The target is a DUF3553 domain-containing protein from a Deltaproteobacteria bacterium.

Target sequence: MKRRPSGTWAPLPPPRYQAWEEASRGADLSQPLPYRPGDSYQVGQVIEHPRFGVGIVQGRKGHVLYVVFPDDTRRLVTGREK

Starting antibody Fv, numbered sequentially along each chain: VH: EVQLVQSGPELKKPGASVKVSCKASGYTFTRFTINWVRQAPGQGLEWMGWIYARTGDTTYADDFKGRFVFSLDTSVSTAYLQISSLKAEDTAVYYCERRKSKNNWGQGTLVTVSS VL: DIQVTQSPSSLSASVGDRVTITCITSTDMYSKLNWYQQKPGKVPKLLISGTSNLRPGVPSRFSGSGSGTDFTLTISSLQPEDVATYYCLQDGPEILTFGQGTKVEIK

Here is the predicted structure of the unmutated complex.
Amino acid sequence: MKRRPSGTWAPLPPPRYQAWEEASRGADLSQPLPYRPGDSYQVGQVIEHPRFGVGIVQGRKGHVLYVVFPDDTRRLVTGREK
Amino acid sequence: EVQLVQSGPELKKPGASVKVSCKASGYTFTRFTINWVRQAPGQGLEWMGWIYARTGDTTYADDFKGRFVFSLDTSVSTAYLQISSLKAEDTAVYYCERRKSKNNWGQGTLVTVSS
Amino acid sequence: DIQVTQSPSSLSASVGDRVTITCITSTDMYSKLNWYQQKPGKVPKLLISGTSNLRPGVPSRFSGSGSGTDFTLTISSLQPEDVATYYCLQDGPEILTFGQGTKVEIK
């Protein structure tokens, strides 16, 4: 369980990176957000990188975004959370 | 079954132009970049740059800004490398490559520039 | 500018020897370090991606390791079919940089 109804949040486990096949099965790839280094993104968002193409955000730690692409998993620069 | 099939060898004189083709099959061409890599005779591999097949966006390595132009024809899933004002030092094998875990390289195209 | 320094430029070893090739890169947490094998007249073949991930069909005698700026390709027991030139590649999000290559020969 990722969250509890009693009002106490359990810590989430460390980010786990799904392979493309797993991540893409549940994703809508039709309208990817453009990737820009200064922008912020959330897990599950679909982005398009000018080199790597369409990818799915898997995690974030500080200014590091983890994204899975069809044949690659990359760390990308990301902006601050608002 | 991904294949990148390049055009045949070229023999050119200095000052001419050449256009190398790279026809892709076995995957959705517009989802991926195509890289171009040069290897002069007896020398190492040099990355020249990439083109993103969906948008036509390009990046060129510094040594390849100018006379080297990447282009596409998405209707036939083909990438092109055009080299203008050929010099003797452009003599090399030119590879196209799709960056993937499956190591998808074209067979290479020898361009020989000789007066 | 990103520079990738590969050493040695050539080496000669006996069948069965342990061979190591090193690659010194720039510090870049967004890059991956890959290793390629190229036999004469052939296209390059990806051996290892992401520092240590052995590609399917590559013999288990090949391994990769490293972190930060220092990376190593190891052949645990050199075989005659391993005669080739080996390249590391710093594969950044925008810029790719090959090492100079290491020619491996049998004594």
């Amino acid at each position: 369980m990722k969250r509890r109804p009693s009002g106490t949040w359990a810590p989430l486990p460390p980010p786990r990176y799904q392979a493309w096949e797993e991540a893409s099965r549940g994703a809508d790839l039709s309208q990817p957000l453009p990737y820009r280094p200064g922008d912020s993104y959330q897990v599950g968002q679909v982005i398009e990188h000018p080199r790597f193409g369409v990818g799915i955000v898997q995690g974030r730690k500080g200014h590091v975004l983890y994204v899975v692409f069809p044949d690659d998993t990359r760390r990308l620069v990301t902006g601050r959370e608002k | 079954e991904v294949q990148l099939v390049q055009s045949g060898p070229e023999l050119k004189k200095p000052g001419a132009s050449v256009k190398v083709s790279c026809k892709a099959s076995g995957y959705t061409f517009t989802r991926f970049t195509i890289n171009w890599v040069r290897q002069a005779p007896g020398q190492g591999l040099e990355w020249m740059g990439w083109i993103y097949a969906r948008t036509g966006d390009t990046t060129y390595a510094d040594d390849f800004k100018g006379r080297f132009v990447f282009s596409l024809d998405t209707s036939v899933s083909t990438a092109y490398l055009q080299i203008s004002s050929l010099k003797a030092e452009d003599t090399a094998v030119y590879y196209c490559e799709r960056r993937k875990s499956k190591n998808n390289w074209g067979q290479g195209t020898l361009v020989t520039v000789s007066s | 500018d990103i520079q990738v320094t590969q050493s040695p430029s050539s080496l000669s070893a006996s069948v069965g020897d342990r061979v190591t090739i090193t690659c010194i890169t720039s510090t870049d947490m967004y890059s991956k370090l890959n290793w390629y094998q190229q036999k004469p007249g052939k296209v390059p073949k990806l051996l290892i991606s992401g520092t240590s991930n052995l590609r399917p069909g590559v013999p288990s005698r090949f391994s990769g390791s490293g972190s930060g700026t220092d990376f190593t390709l190891t052949i645990s027991s050199l075989q005659p079919e391993d005669v080739a030139t080996y390249y590391c590649l710093q594969d950044g999000p925008e810029i790719l940089t090959f090492g100079q290559g290491t020619k491996v020969e049998i004594k």

None of these binders has been made or assayed; all structures and binding effects are predictions.

## Mutant 1

VH Tyr52Val + VL Leu96Ile replaces a tyrosine that hydrogen-bonds to target Glu48 and rests on Pro50 and Gly53, and a leucine lying against target Arg51. Under these mutations, predicted affinity moves sharply downward. No reliable pose emerges. Valine may be too short to replace the ring, although the two effects cannot be separated.

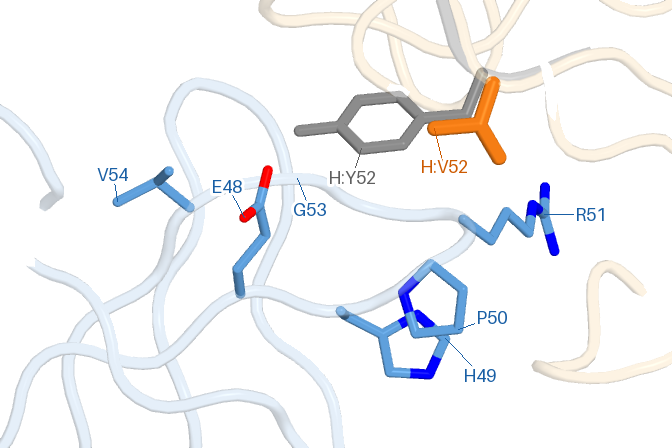
VH Tyr52Val overlaid on the reference pose, with the old side chain gray, the new one orange, and target Glu48, Pro50, Arg51 and Gly53 blue. Each close-up shows one of several predicted models, with close polar atoms joined by dashes; the discussion ignores those that don't recur across predictions.

## Mutant 2

In VH Arg31Ile + VL Tyr30His, the original arginine only grazes target Phe52 and Gly53, while the tyrosine covers target Arg75, Leu76 and Val77. The change severely hurts predicted binding. The binding mode becomes uncertain, perhaps because the smaller, more polar histidine covers this largely nonpolar patch poorly.

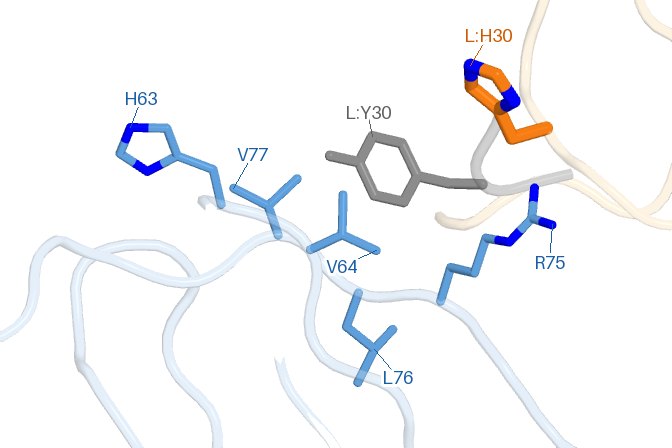
VL Tyr30His overlaid on the reference pose near target Val64, Arg75, Leu76 and Val77.

## Mutant 3

VH Lys102Arg + VL Tyr30Asn + VL Leu96Arg alters a lysine without stable contacts, the same tyrosine, and the leucine against target Arg51. It leaves the Fv a much weaker predicted binder. No dependable complex is obtained. Loss of the ring and repulsion between VL Arg96 and target Arg51 are both plausible causes.

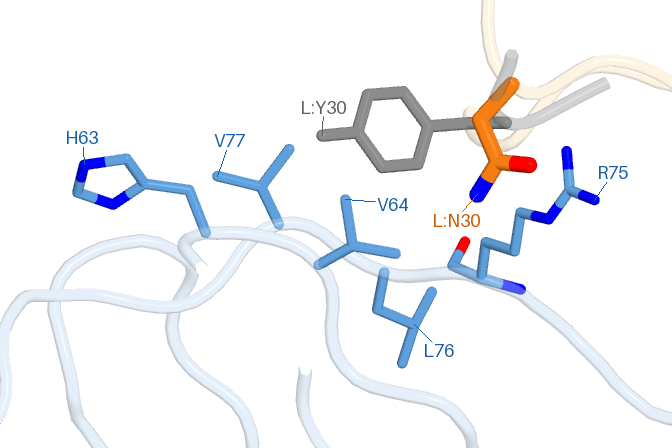
VL Tyr30Asn overlaid on the reference pose near target Val64, Leu76 and Val77.

## Mutant 4

VH Arg99Asp + VL Glu94Ile replaces a CDR-H3 arginine close to the like-charged target Arg51, and a glutamate with no persistent contact. The mutant looks like an improvement in predicted binding and becomes the reference.

VH Asp99 forms a salt bridge with target Arg51, while VL Ile94 only brushes target His49 and Arg51. VH Thr33 gains a hydrogen bond to the target Arg51 backbone, and VH Lys100 trades its salt bridge with target Asp71 for contact with Phe52. Turning repulsion into attraction is a likely explanation, though neither mutation is examined alone.

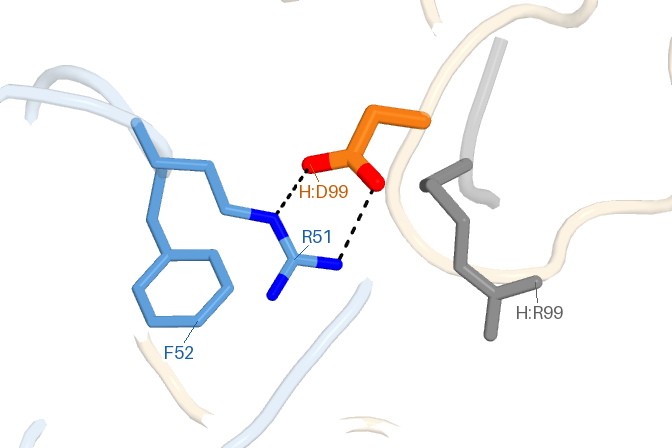
VH Arg99Asp beside target Arg51 and Phe52.

## Mutant 5

VL Asp91Glu + VL Leu96Tyr enlarges two CDR-L3 residues: an aspartate salt-bridged to target Arg51 and Arg74, and the leucine against Arg51. Predicted affinity is greatly decreased relative to the reference. The Fv cannot be placed reliably. Since charge is conserved, crowding around target Arg51 is a reasonable inference.

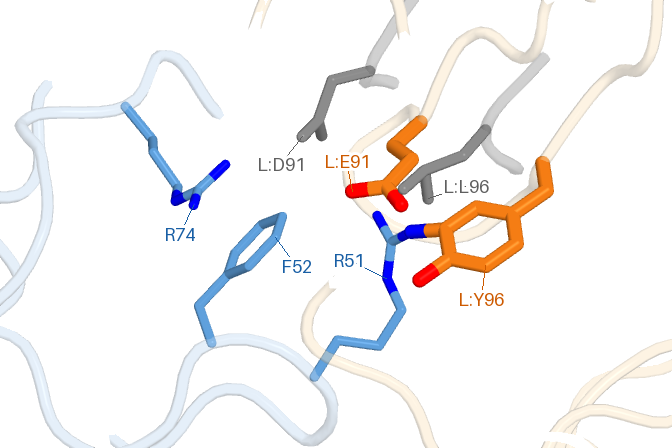
VL Asp91Glu + VL Leu96Tyr beside target Arg51, Phe52 and Arg74.

## Mutant 6

VH Tyr52Thr + VL Lys32Arg changes the tyrosine at target Glu48 and a lysine that pairs with target Asp72 and hydrogen-bonds to the Thr73 backbone. Under this pair, computed affinity falls steeply. The pose is unresolved. Threonine may leave the tyrosine's patch uncovered, and the bulkier arginine may fit poorly beside target Arg74.

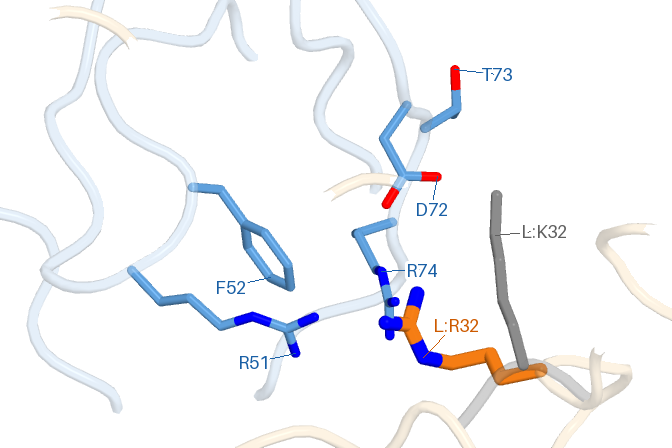
VL Lys32Arg overlaid on the reference pose near target Asp72, Thr73 and Arg74.

## Mutant 7

VH Arg54Lys + VL Met29Lys + VL Pro93Trp affects, respectively, a salt bridge to target Glu48, packing against target Val64, and contact with target Arg51 and Phe52. The change is predicted to hurt binding badly. No trustworthy pose is available to explain this, although tryptophan could overfill the proline's site or reshape CDR-L3.

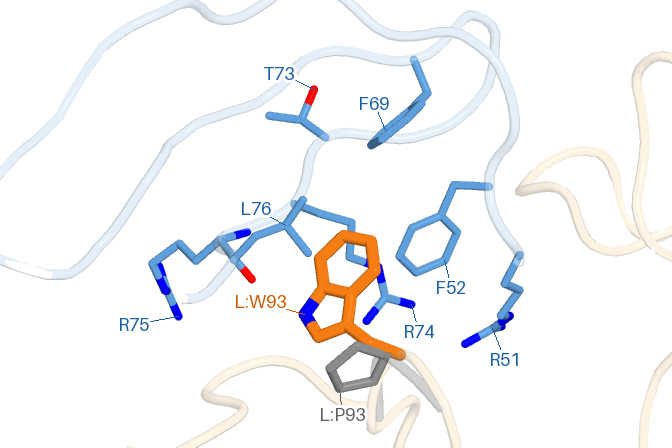
VL Pro93Trp overlaid on the reference pose near target Arg51, Phe52 and Arg74.

## Mutant 8

VH Tyr52Gln + VL Ser31Asn replaces the tyrosine over target Glu48, Pro50 and Gly53, and a serine that skims target Arg74. It leaves the Fv a weaker predicted binder. VH Gln52 lacks the hydrogen bond to target Glu48 and makes only glancing contacts, whereas VL Asn31 behaves much like serine. Loss of the ring is the likelier cause.

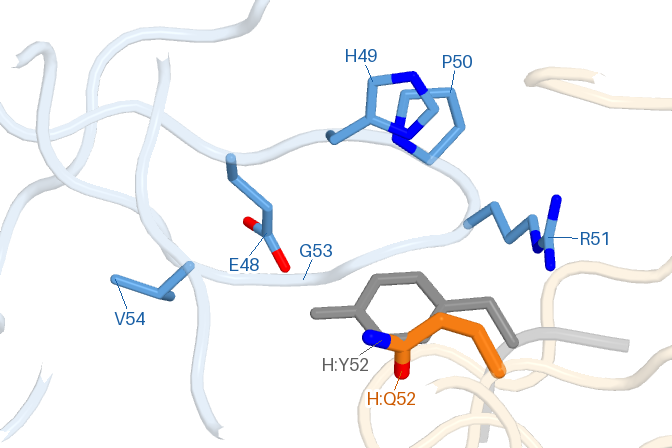
VH Tyr52Gln beside target Glu48, Pro50, Arg51 and Gly53.

## Mutant 9

VH Lys102His + VL Pro93Gln changes a lysine that now lies against target Asp71 and the proline on target Phe52. In the predictions, this looks like a large step backward. Both packing interactions disappear, and VL Met29 loses its hold on target Val64 and Arg75, suggesting that the disturbance spreads to neighboring loops.

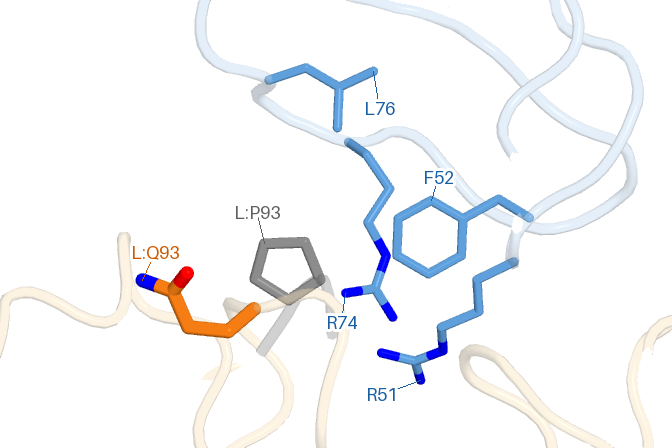
VL Pro93Gln beside target Arg51, Phe52, Arg74 and Leu76.

## Mutant 10

VH Thr33Ser + VH Asp57Lys alters the threonine bonded to the target Arg51 backbone and an aspartate that scarcely reaches target Pro50. Predicted affinity is increased relative to the reference, and both mutations are carried forward.

VH Ser33 keeps the hydrogen bond, VH Lys57 settles against target Pro50, and VH Phe32 regains contact with target Pro70. Lysine's longer aliphatic chain and serine's smaller volume could each improve the fit.

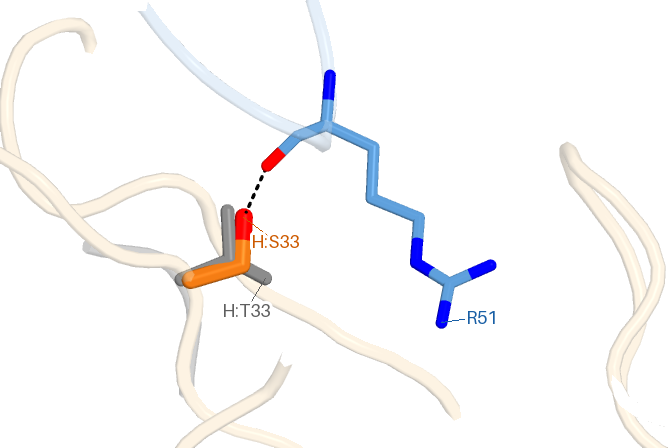
VH Thr33Ser beside target Arg51.

## Mutant 11

VH Ser33Arg + VL Tyr30Asn replaces the serine at target Arg51 and the tyrosine spanning target Val64 and Arg75 to Val77. Under these mutations, modelled affinity moves far downward. No convincing pose is found. An arginine beside target Arg51 probably adds repulsion and bulk, while asparagine offers little nonpolar surface.

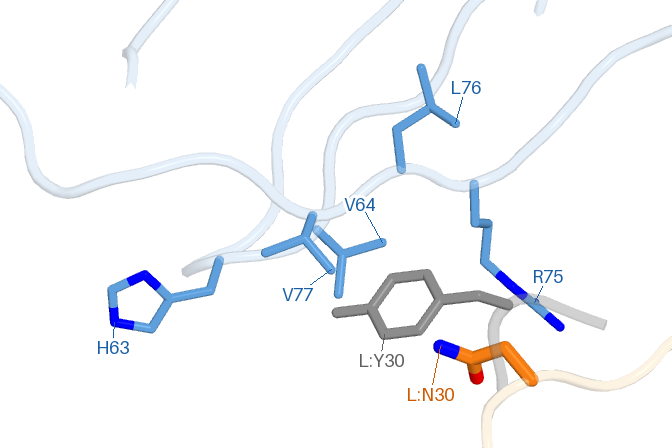
VL Tyr30Asn overlaid on the reference pose near target Val64, Arg75, Leu76 and Val77.

## Mutant 12

VH Ser33Asn + VL Ser31Tyr enlarges two serines, the first bonded to target Arg51 and the second at the edge of target Arg74. The change greatly hurts predicted binding. The complex is poorly defined, so a lack of room at either site remains a conjecture.

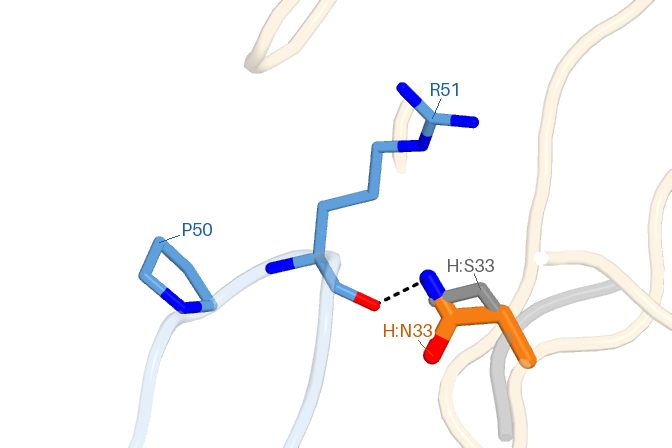
VH Ser33Asn beside target Pro50 and Arg51.

## Mutant 13

VH Lys57Ser + VL Met29Asp + VL Leu33Ile changes the lysine on target Pro50, the methionine at target Val64 and Arg75, and a leucine without stable contacts. It leaves the Fv about as good a predicted binder, and the reference is retained. VH Ser57 and VL Asp29 only graze target Pro50 and Arg75, respectively. The lost contacts may be dispensable, which cautions against crediting VH Lys57 alone for the gain in mutant 10.

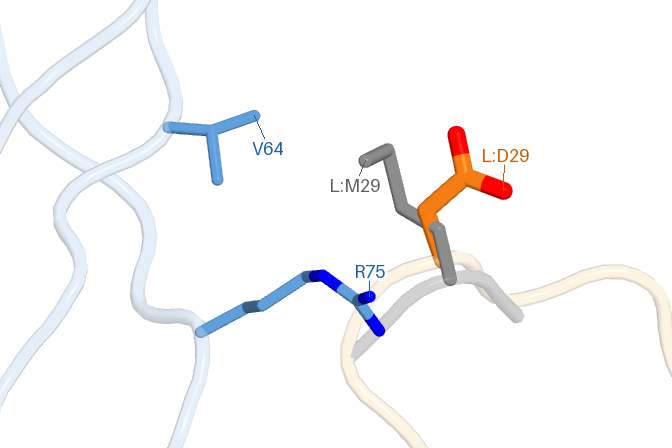
VL Met29Asp beside target Val64 and Arg75.

## Mutant 14

VH Asp99Met + VL Ser31Gly replaces the aspartate paired with target Arg51 and the serine near target Arg74. The mutant looks like a major setback for computed binding. VH Met99 cannot form the salt bridge, VL Gly31 has no lasting contact, and VH Lys100 leaves target Phe52 and Phe69. Together with mutant 4, this suggests that negative charge at VH position 99 matters.

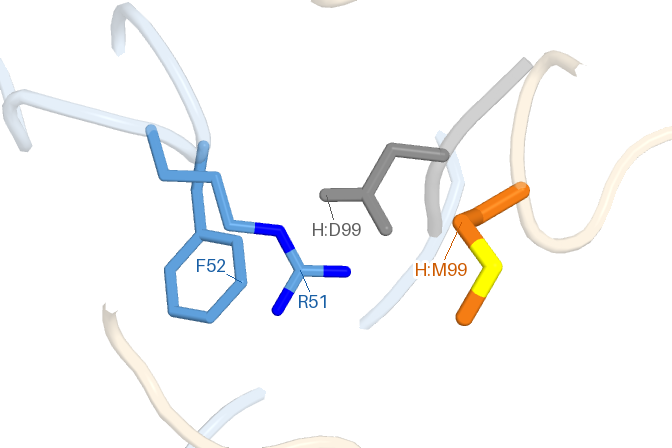
VH Asp99Met beside target Arg51 and Phe52.

## Mutant 15

VH Phe32Gly + VL Gly92Met changes the ring on target Pro70 and a glycine whose backbone hydrogen-bonds to target Arg51. Predicted affinity is much decreased relative to the reference. VL Met92 keeps that bond, but VH Gly32 no longer reaches target Pro70, and VH Lys100 again leaves target Phe52 and Phe69. Lost packing and altered loop shape may both contribute.

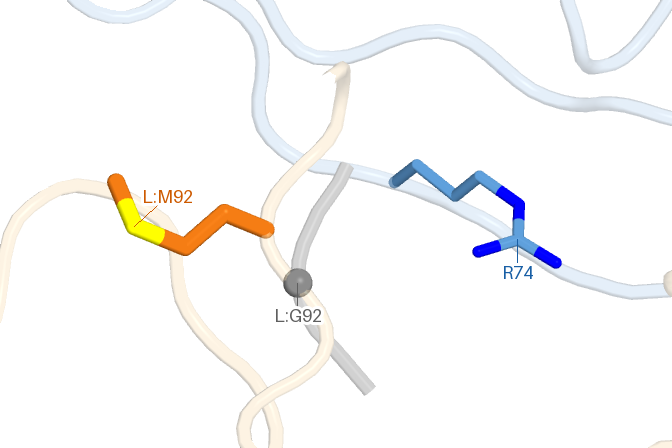
VL Gly92Met beside target Arg74.

## Mutant 16

VH Arg54Ile + VL Leu96Phe replaces the arginine paired with target Glu48 and the leucine against target Arg51. Under this pair, predicted affinity drops sharply. The Fv has no well-defined placement. Isoleucine cannot supply the charge, and phenylalanine may crowd target Arg51.

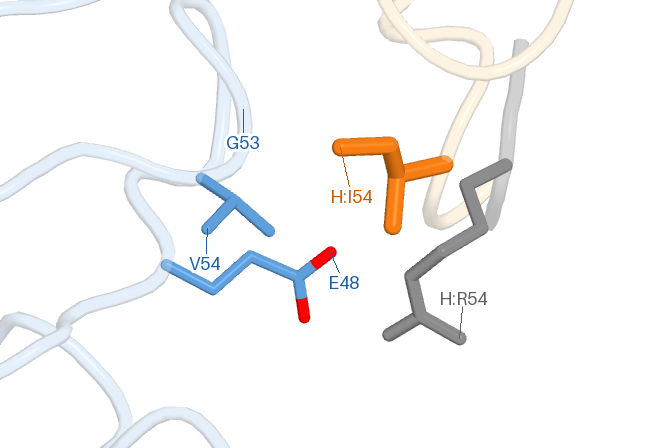
VH Arg54Ile overlaid on the reference pose near target Glu48, Gly53 and Val54.

## Mutant 17

VH Ser33Tyr + VL Ser31Tyr + VL Lys32Asp alters the serines at target Arg51 and Arg74 and the lysine paired with target Asp72. The change hurts modelled binding severely. No credible pose results. The rings may not fit, and VL Asp32 would probably repel target Asp72.

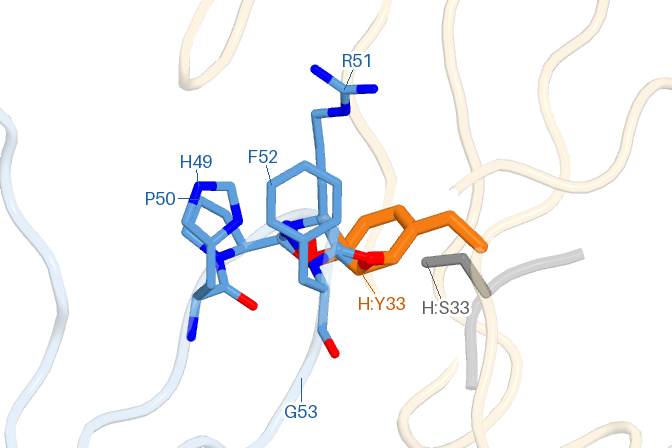
VH Ser33Tyr beside target Pro50, Arg51 and Phe52.

## Mutant 18

VH Arg31Met + VH Lys100Gly + VH Lys102Ser replaces an arginine grazing target Phe52 and Gly53, a lysine against target Phe52, Phe69 and Asp72, and a lysine now salt-bridged to target Asp71. It leaves the Fv a stronger predicted binder, which becomes the reference.

VH Met31 rests on target Pro70, while VH Gly100 makes little contact. Target Asp71 now hydrogen-bonds with the backbones of VH Ser101 and Ser102 and with the Ser102 hydroxyl, and it also meets VH Phe32. Smaller residues may let CDR-H3 approach closely enough to outweigh the lost salt bridge, although no single mutation can be credited.

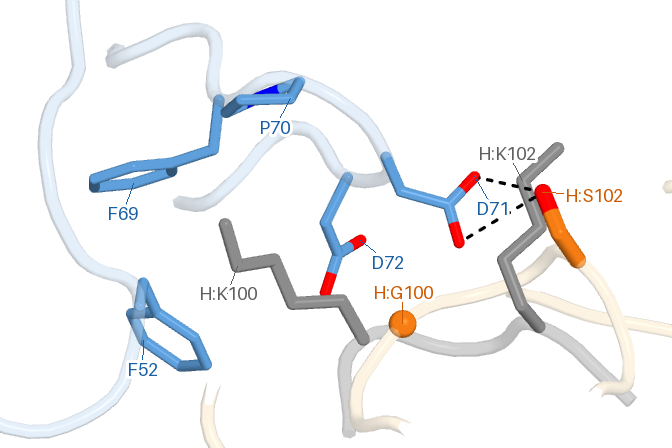
VH Lys100Gly + VH Lys102Ser beside target Phe52, Phe69, Pro70, Asp71 and Asp72.

## Final design and target preferences

Mutant 18 is the best design overall and is predicted to bind far better than the starting Fv. It carries VH Arg31Met + VH Thr33Ser + VH Asp57Lys + VH Arg99Asp + VH Lys100Gly + VH Lys102Ser + VL Glu94Ile.

Final sequence: VH: EVQLVQSGPELKKPGASVKVSCKASGYTFTMFSINWVRQAPGQGLEWMGWIYARTGKTTYADDFKGRFVFSLDTSVSTAYLQISSLKAEDTAVYYCERDGSSNNWGQGTLVTVSS VL: DIQVTQSPSSLSASVGDRVTITCITSTDMYSKLNWYQQKPGKVPKLLISGTSNLRPGVPSRFSGSGSGTDFTLTISSLQPEDVATYYCLQDGPIILTFGQGTKVEIK

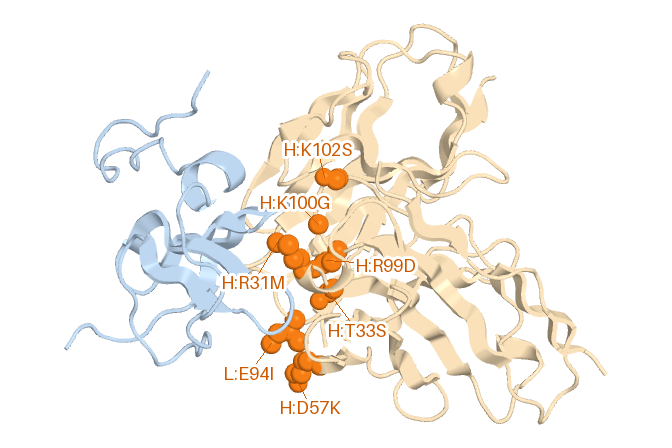
The final complex, with the target pale blue, the binder pale orange and the side chains that differ from the start as orange spheres.

The predictions favor a binder that encloses target Arg51 with short acidic side chains at VH 99 and VL 91, a small hydroxyl residue at VH 33, and packing from VH Trp50 and VL Leu96. Around this center, they favor aromatic rings: VH Tyr52 over target Glu48 and Pro50, VH Phe32 on target Pro70, and VL Tyr30 across target Val64 and Arg75 to Val77. Target Glu48 and Asp72 pair with VH Arg54 and VL Lys32, respectively. Target Asp71 appears best served by small CDR-H3 residues offering backbone and hydroxyl hydrogen bonds, alongside a salt bridge from VH Arg98.

The predictions disfavor positive charge or added bulk near target Arg51, loss of those aromatic rings, and replacement of VL Pro93, whereas VH 57 and VL 29 appear more tolerant. Because every mutant combines mutations, these preferences for individual positions remain inferences.